User: Which surface of the flagellar protein FliJ, from Hyphomicrobiales, does this 73-residue minibinder cover?

Target: MNRLLLLRRMETARRQTKAHLDLIERQIAARAERMAISARAKARSHPRGRSRWTRSDDVLFREYLDQLSFERRGEIDALTRKLSRQERAIAAVRAKVTIEGSGTRADTQSAL

Starting binder: DSPFEILKIEPDPEDGDFLLVRVKGVRTPVTALAVADAKTLDVLEIEINMPISDMTEEALFNFYFAELKRRLG

Backbone model:
């Protein structure tokens, strides 16, 4: 395997992992927002005419966000660990390219 | 017990700094080719023949790391 080709494939894979993690976080945030909106709508329509939440919508949103993140923590943790491994692997291969490039540069003293 | 099985470990014929590791699922049609550092045995990249869940991919990676270290460490 050519080292530069391997490095390019690894960086593409890392970007895909990051995009996947970002997508999950966006999905969780969007669902938490919908749940907070729904909970407010139900509170306003409560038969007793119960007053609005005593806490801000931000607090309710954060509570749902934490709940949904916890429910999906297995996926999030797996992707986070994968991203960390990919970053370490990319650094290791980049170090090999640098060392090989130095050796290749010595071999390429005829570089114009 | 293990969800995966190593089919073959061989040096990369184009670059001796790498090992090529072929793996298959025991009860699934999943196959994978992993590239590992020949010195440290760290898994650098995995190419998987089909989309799989993040949890299954993590299990595959951990299998490679543990099994490669066991056989060659």
């Amino acid at each position: 395997m050519n080292r530069l080709l391997l490095l390019r494939r690894m960086e593409t894979a890392r970007r895909q992992t990051k995009a996947h993690l970002d997508l999950i976080e966006r999905q969780i945030a969007a669902r938490a927002e919908r749940m907070a909106i729904s909970a407010r709508a139900k509170a306003r329509s409560h038969p007793r005419g119960r007053s609005r939440w005593t806490r801000s919508d931000d607090v309710l949103f954060r509570e749902y966000l934490d709940q949904l993140s916890f429910e999906r923590r297995g996926e999030i943790d797996a992707l986070t660990r994968k991203l960390s491994r990919q970053e370490r692997a990319i650094a290791a291969v980049r170090a090999k390219v640098t060392i090989e490039g130095s050796g290749t540069r010595a071999d390429t003293q005829s570089a114009l | 017990d293990s969800p995966f099985e190593i089919l073959k470990i061989e040096p990369d014929p184009e670059d001796g700094d790498f090992l090529l590791v072929r793996v298959k699922g025991v009860r699934t049609p999943v196959t994978a080719l992993a590239v590992a550092d020949a010195k440290t045995l760290d898994v650098l990249e995995i190419e998987i023949n089909m989309p799989i869940s993040d949890m299954t991919e993590e299990a595959l990676f951990n299998f490679y790391f543990a099994e490669l270290k066991r056989r060659l460490g």

Reply: It covers FliJ's N-terminus and two helical stretches, roughly Arg3 to Met10 and Glu75 to Lys96. This surface is rich in arginine and lysine, with nonpolar Leu6, Met10, Leu79 and Ala89 among them. Every structure and binding effect described here is computed, not measured. Changes always refer to the binder, and each trial is compared with the parent sequence, the best design up to that point.

User: What do p.Phe18Leu, p.Leu44His and p.Asp54Tyr do?

Reply: Phe18, on the binder's second strand, lies against target Arg3, Leu6 and Lys96. Binder Leu44 meets target Ala89, and binder Asp54 touches target Leu79 near the like-charged Glu75. The variant is a poorer predicted binder. It has no reliable placement, so lost nonpolar packing is only a possible cause.

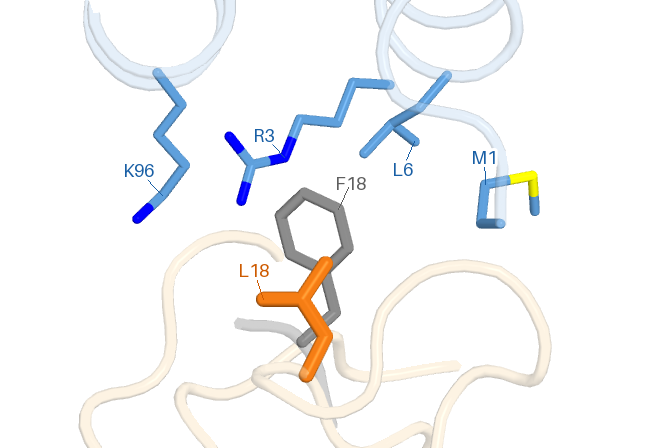
p.Phe18Leu overlaid on the parent pose near target Arg3, Leu6 and Lys96, with the old side chain gray, the new orange and target residues blue. Dashes in these pictures mark polar contacts in a single prediction; only those that persist from model to model count as bonds in the text.

User: And p.Phe18Ser, p.Glu58Asp and p.Arg70Lys?

Reply: Besides Phe18, these alter the binder's helix, where Glu58 pairs with target Arg81 and Arg70 has no lasting partner. The calculation disfavors them and leaves the pose uncertain. Serine probably cannot replace the ring's broad contact.

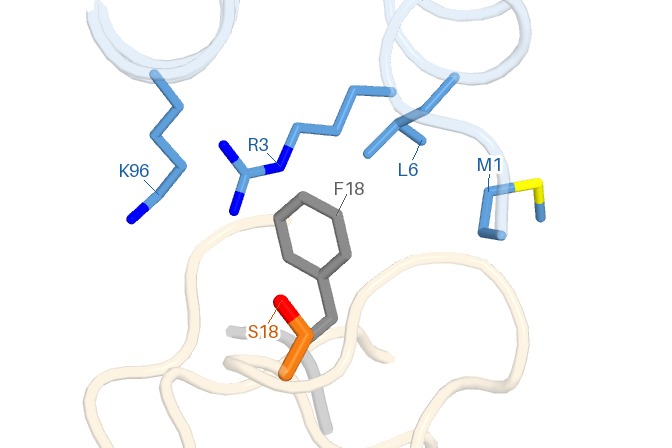
p.Phe18Ser overlaid on the parent pose near target Arg3, Leu6 and Lys96.

User: What about p.Asp12Ala, p.Glu14Ser and p.Phe18Leu?

Reply: Asp12 and Glu14, in the binder loop before Phe18, hydrogen-bond to the backbone of target Met1. The changes are predicted to destabilize the complex. No dependable pose emerges, though removal of Phe18 is common to all the trials so far.

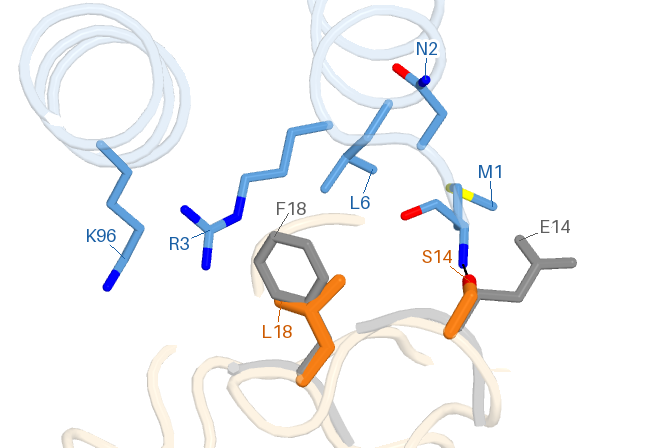
p.Glu14Ser and p.Phe18Leu beside target Met1, Arg3, Leu6 and Lys96.

User: How do p.Glu45His, p.Phe61Val and p.Tyr64Val fare?

Reply: Glu45, on the binder's fourth strand, touches target Leu6 and Met10. On the binder's helix, Phe61 meets target Arg85, while Tyr64 has no steady contact. This set is strongly favored by the calculation and becomes the parent sequence.

His45 keeps the old contacts and adds target Arg9, Val61 still meets Arg85, and binder Asp54 gains a salt bridge to target Lys82. Removing a charge from beside nonpolar residues may help, but no change is tested alone.

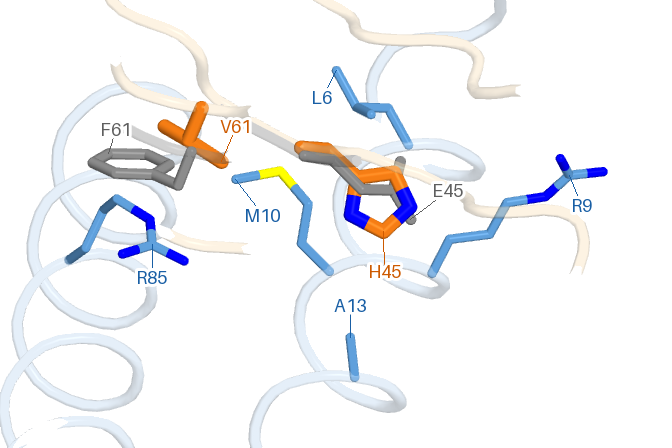
p.Glu45His and p.Phe61Val with target Leu6, Arg9, Met10 and Arg85.

User: What happens with p.Glu14Met, p.Asp37Glu and p.Leu44Ile?

Reply: Binder Glu14 now contacts target Met1 and Asn2. Asp37, on the third strand, pairs with target Lys96, and Leu44 rests on target Ala89 and Val93. The result is a much poorer predicted binder, with no trustworthy pose. Even conservative substitutions alter reach and branching, which might matter at 37 and 44.

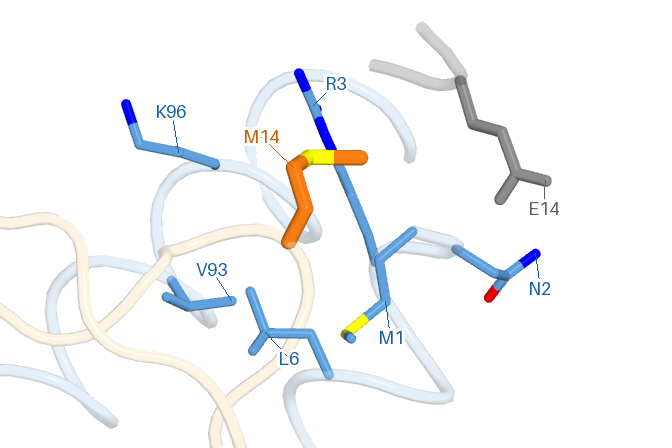
p.Glu14Met overlaid on the parent pose near target Met1, Asn2 and Arg3.

User: And p.His45Leu, p.Glu47Leu and p.Met55Glu?

Reply: In the binder, His45 covers target Leu6, Arg9 and Met10, Glu47 forms a salt bridge with that arginine, and Met55 touches target Ala78. Predicted binding is about the same, so the parent sequence stays. Leu45 and Glu55 keep their predecessors' contacts, while Leu47 only grazes Arg9. That salt bridge seems dispensable, unless another change compensates.

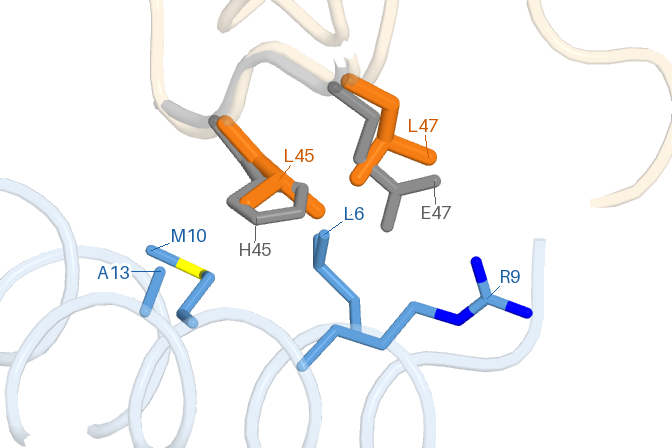
p.His45Leu and p.Glu47Leu with target Leu6, Arg9 and Met10.

User: What of p.Glu14Val, p.Asp37Tyr and p.Glu47Asp?

Reply: These acids contact FliJ's N-terminus, Lys96 and Arg9, respectively. Replacing them is predicted to destabilize the complex greatly, and the binder's position becomes uncertain. Tyrosine at 37 is a plausible culprit, being bulky and unable to form a salt bridge.

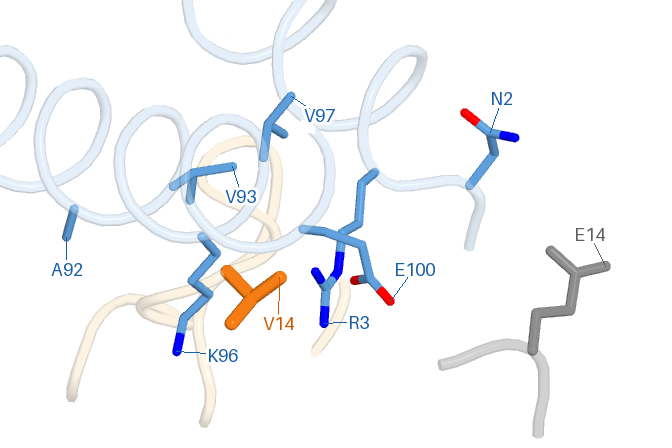
p.Glu14Val overlaid on the parent pose, with target Asn2, Arg3 and Lys96.

User: How about p.Asp12Met, p.Glu14Val and p.Val61Trp?

Reply: The loop acids hydrogen-bond to FliJ's N-terminal backbone, and binder Val61 lies against target Arg85. The calculation has no real preference, and the parent sequence is kept.

Binder Met12 still touches target Met1, Val14 loses steady contact, and Trp61 meets Arg85. Elsewhere in the binder, Glu58 gains a bridge to target Arg85, Asp54 loses its bridge to target Lys82, and Asp17 nears the like-charged target Glu100. The loop's hydrogen bonds appear nonessential, though gains and losses may cancel.

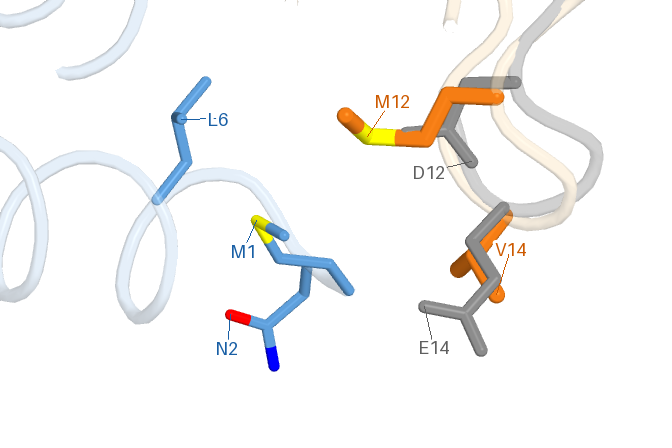
p.Asp12Met and p.Glu14Val beside target Met1, Asn2 and Leu6.

User: What follows from p.Glu14Met, p.Asp17Thr and p.Val35Ser?

Reply: Binder Glu14 sits by FliJ's N-terminus, Asp17 in the same loop pairs with target Arg3, and Val35 on the third strand touches target Leu6. The variant is strongly disfavored and lacks a credible pose. Since position 14 can tolerate valine, the lost charge at 17 or the added polarity at 35 is the likelier cause.

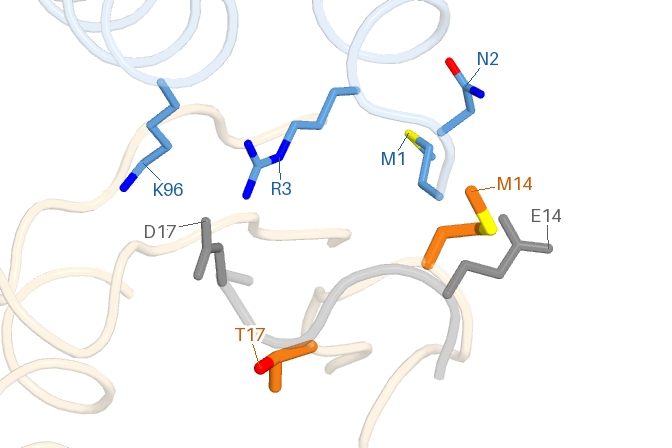
p.Glu14Met and p.Asp17Thr overlaid on the parent pose near target Met1, Asn2 and Arg3.

User: And p.Asp12Leu, p.Phe18Ile and p.Glu58Asp?

Reply: Binder Asp12 holds target Met1, Phe18 spans target Arg3, Leu6 and Lys96, and Glu58 both lies along and pairs with target Arg81. This is a far poorer predicted binder.

Leu12 touches Met1 without the hydrogen bond, Ile18 reaches only Leu6, and Asp58 keeps the bridge but not the packing. Binder Asp54 also loses target Lys82. Isoleucine seems too small to span both target helices as the ring does.

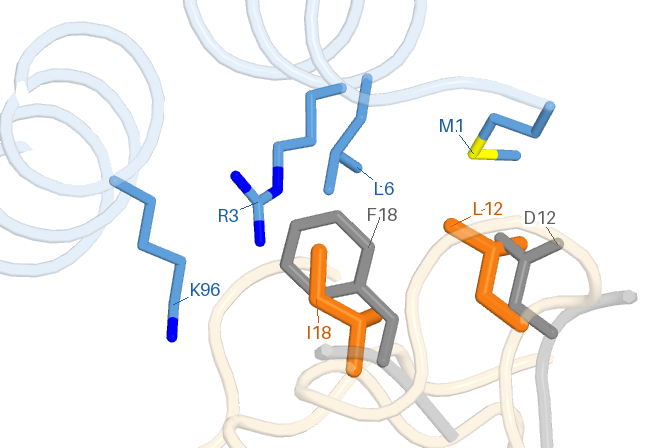
p.Phe18Ile and p.Asp12Leu with target Met1, Arg3, Leu6 and Lys96.

User: What do p.Asp17Glu, p.Asp37Tyr and p.Glu47Lys give?

Reply: The original acids pair with target Arg3, Lys96 and Arg9, in that order. The calculation heavily disfavors the replacements and settles on no clear arrangement. Removing the acid at 37 while putting lysine near an arginine probably spoils the charge match.

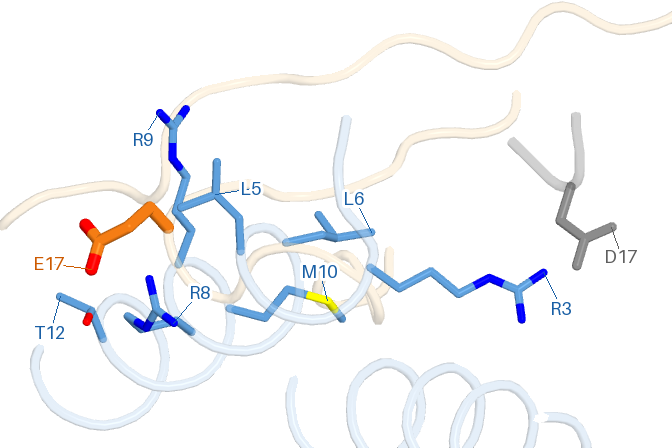
p.Asp17Glu overlaid on the parent pose, with target Arg3, Leu6 and Arg9.

User: How do p.Asp15Leu, p.Glu47Asp and p.Glu58Asp compare?

Reply: Asp15, in the binder loop, rests against target Arg3 and forms a salt bridge with it. The glutamates pair with target Arg9 and Arg81. A large destabilization is predicted.

Leu15 touches Arg3 without the bridge, Asp47 scarcely reaches Arg9, and Asp58 retains only its bridge. Since losing the Arg9 bridge can be tolerated, suspicion falls more on the charge at 15 or the packing at 58.

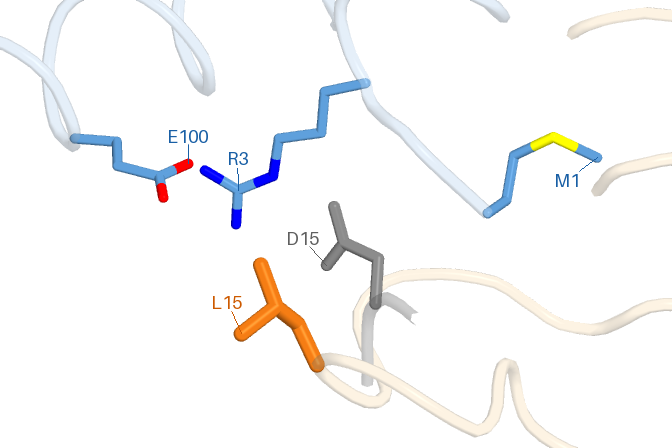
p.Asp15Leu with target Met1, Arg3 and Glu100.

User: What about p.Phe4Tyr, p.Phe18Ser and p.Glu57Asp?

Reply: Binder Phe4, on the first strand, has no regular contact, Phe18 spans the target helices, and Glu57 on the binder's helix pairs with target Lys82. The variant is a much poorer predicted binder. Tyr4 stays uninvolved and Asp57 keeps Lys82, but Ser18 holds nothing steadily, which points to the missing ring.

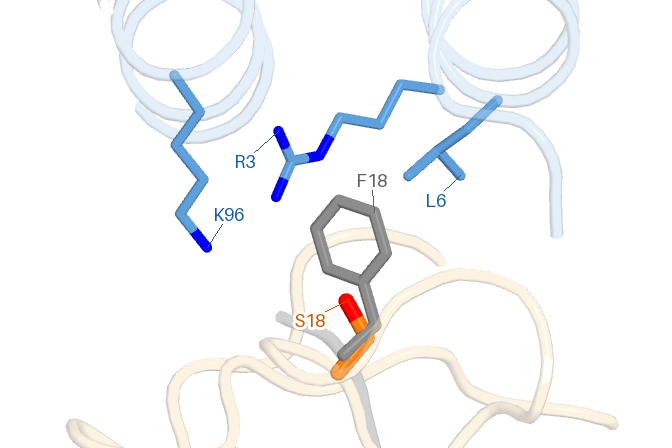
p.Phe18Ser with target Arg3, Leu6 and Lys96.

User: And p.Asp17Ile, p.His45Glu and p.Glu47Pro?

Reply: The binder's two acids pair with target Arg3 and Arg9, and its histidine covers the patch around target Met10. The changes are predicted to destabilize the complex severely, leaving no reliable pose. Possible causes are the lost Arg3 bridge, the charge restored at 45, and proline disrupting the strand's backbone hydrogen bonding.

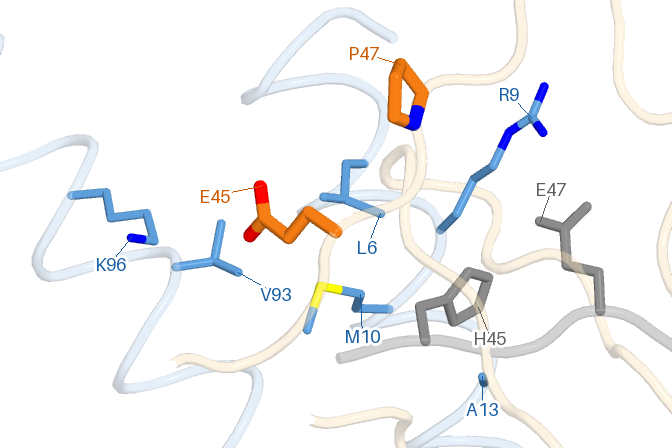
p.His45Glu and p.Glu47Pro overlaid on the parent pose near target Leu6, Arg9 and Met10.

User: What happens with p.Phe18Ile, p.Asp37Gln and p.His45Trp?

Reply: Binder Phe18 shares target Lys96 with Asp37, and target Leu6 with His45. This combination is sharply disfavored by the calculation. Its contacts cannot be read with confidence, and with both the ring and the acid gone, tryptophan's own effect is unknown.

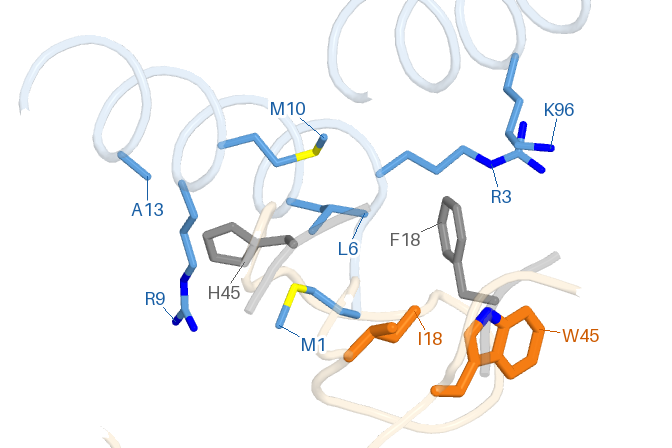
p.His45Trp and p.Phe18Ile overlaid on the parent pose near target Leu6, Met10 and Lys96.

User: What of p.Glu5Lys, p.Val26Ile and p.Ala66Lys?

Reply: These sit on the binder's first strand, a loop and the helix, none in steady contact with FliJ. Predicted binding is essentially unchanged, and the parent sequence stands. The new side chains also stay off the interface, which likely explains the result.

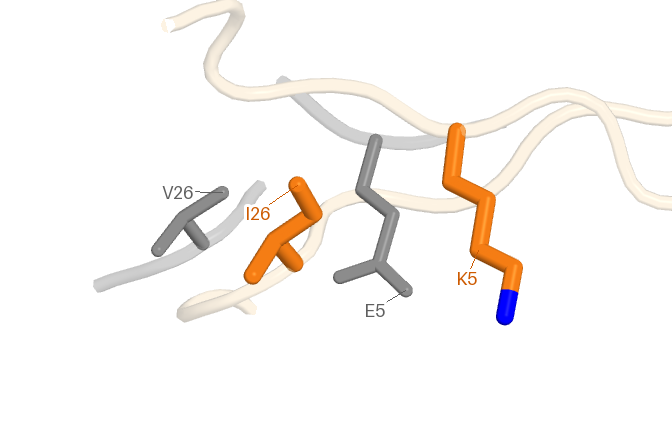
p.Glu5Lys and p.Val26Ile, with no target residue near enough to draw.

User: How about p.Asp54Pro, p.Glu57Asp and p.Ala66Lys?

Reply: All lie on the binder's helix. Asp54 touches target Leu79, both acids pair with target Lys82, and Ala66 has no partner. The variant is a better predicted binder and becomes the parent sequence.

Pro54 gives up the bridge but lies against target Glu75 and Leu79, while binder Met55 gains target Gly74 and Glu75. Asp57 keeps Lys82, and Lys66 makes no lasting contact. Proline may let this part of the helix settle closer by removing an acid near Glu75, though its effect is not isolated.

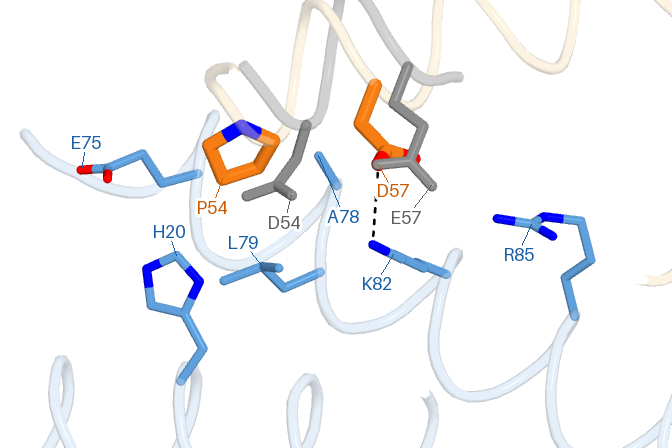
p.Asp54Pro and p.Glu57Asp with target Glu75, Leu79 and Lys82.

User: And p.Val35Glu, p.Asp37Glu and p.Glu58Asn?

Reply: Binder Val35 touches target Leu6, and the acids pair with target Lys96 and Arg81. The calculation strongly disfavors this set and gives no dependable pose. A charge against leucine and a lost partner for Arg81 could both contribute.

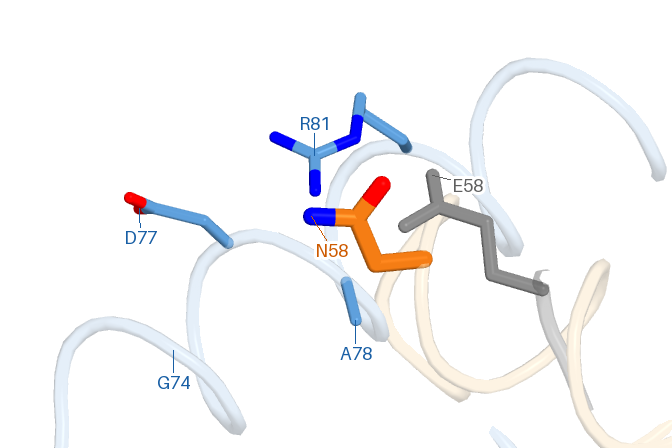
p.Glu58Asn overlaid on the parent pose near target Ala78 and Arg81.

User: Which design comes out best overall, and what does FliJ want from a binder?

Reply: The best carries p.Glu45His, p.Asp54Pro, p.Glu57Asp, p.Phe61Val, p.Tyr64Val and p.Ala66Lys. It is a far better predicted binder than the start, with a confidently modelled interface.

Final binder: DSPFEILKIEPDPEDGDFLLVRVKGVRTPVTALAVADAKTLDVLHIEINMPISPMTDEALVNFVFKELKRRLG

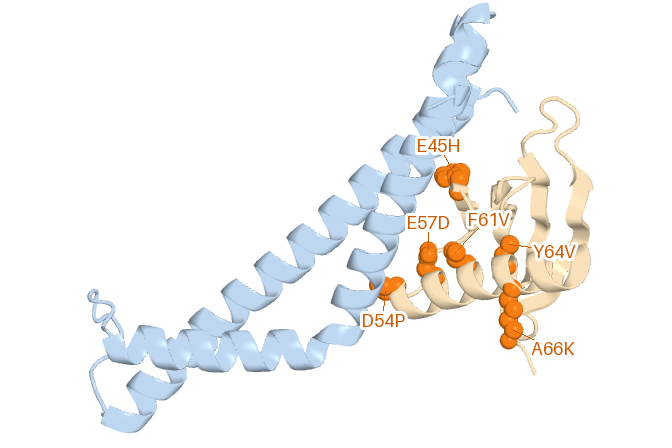
The whole final complex, with FliJ pale blue, the binder pale orange and side chains that differ from the start as orange spheres.

The predictions favor close packing around target Leu6, supplied by binder Phe18, Val35, and histidine or leucine at 45. They favor acids facing the target's positive charges: binder Asp15 and Asp17 for Arg3, Asp37 for Lys96, either acid at 57 for Lys82, and Glu58 for Arg81. Beside target Glu75 and Leu79, the favored design has uncharged proline at 54.

Binder positions 12, 14, 47 and 61 tolerate some substitutions. The predictions disfavor variants that remove the ring at 18, make 35 polar, replace the aspartates at 15, 17 or 37, or shorten 58. Because every trial combines changes, these preferences for single positions remain inferences.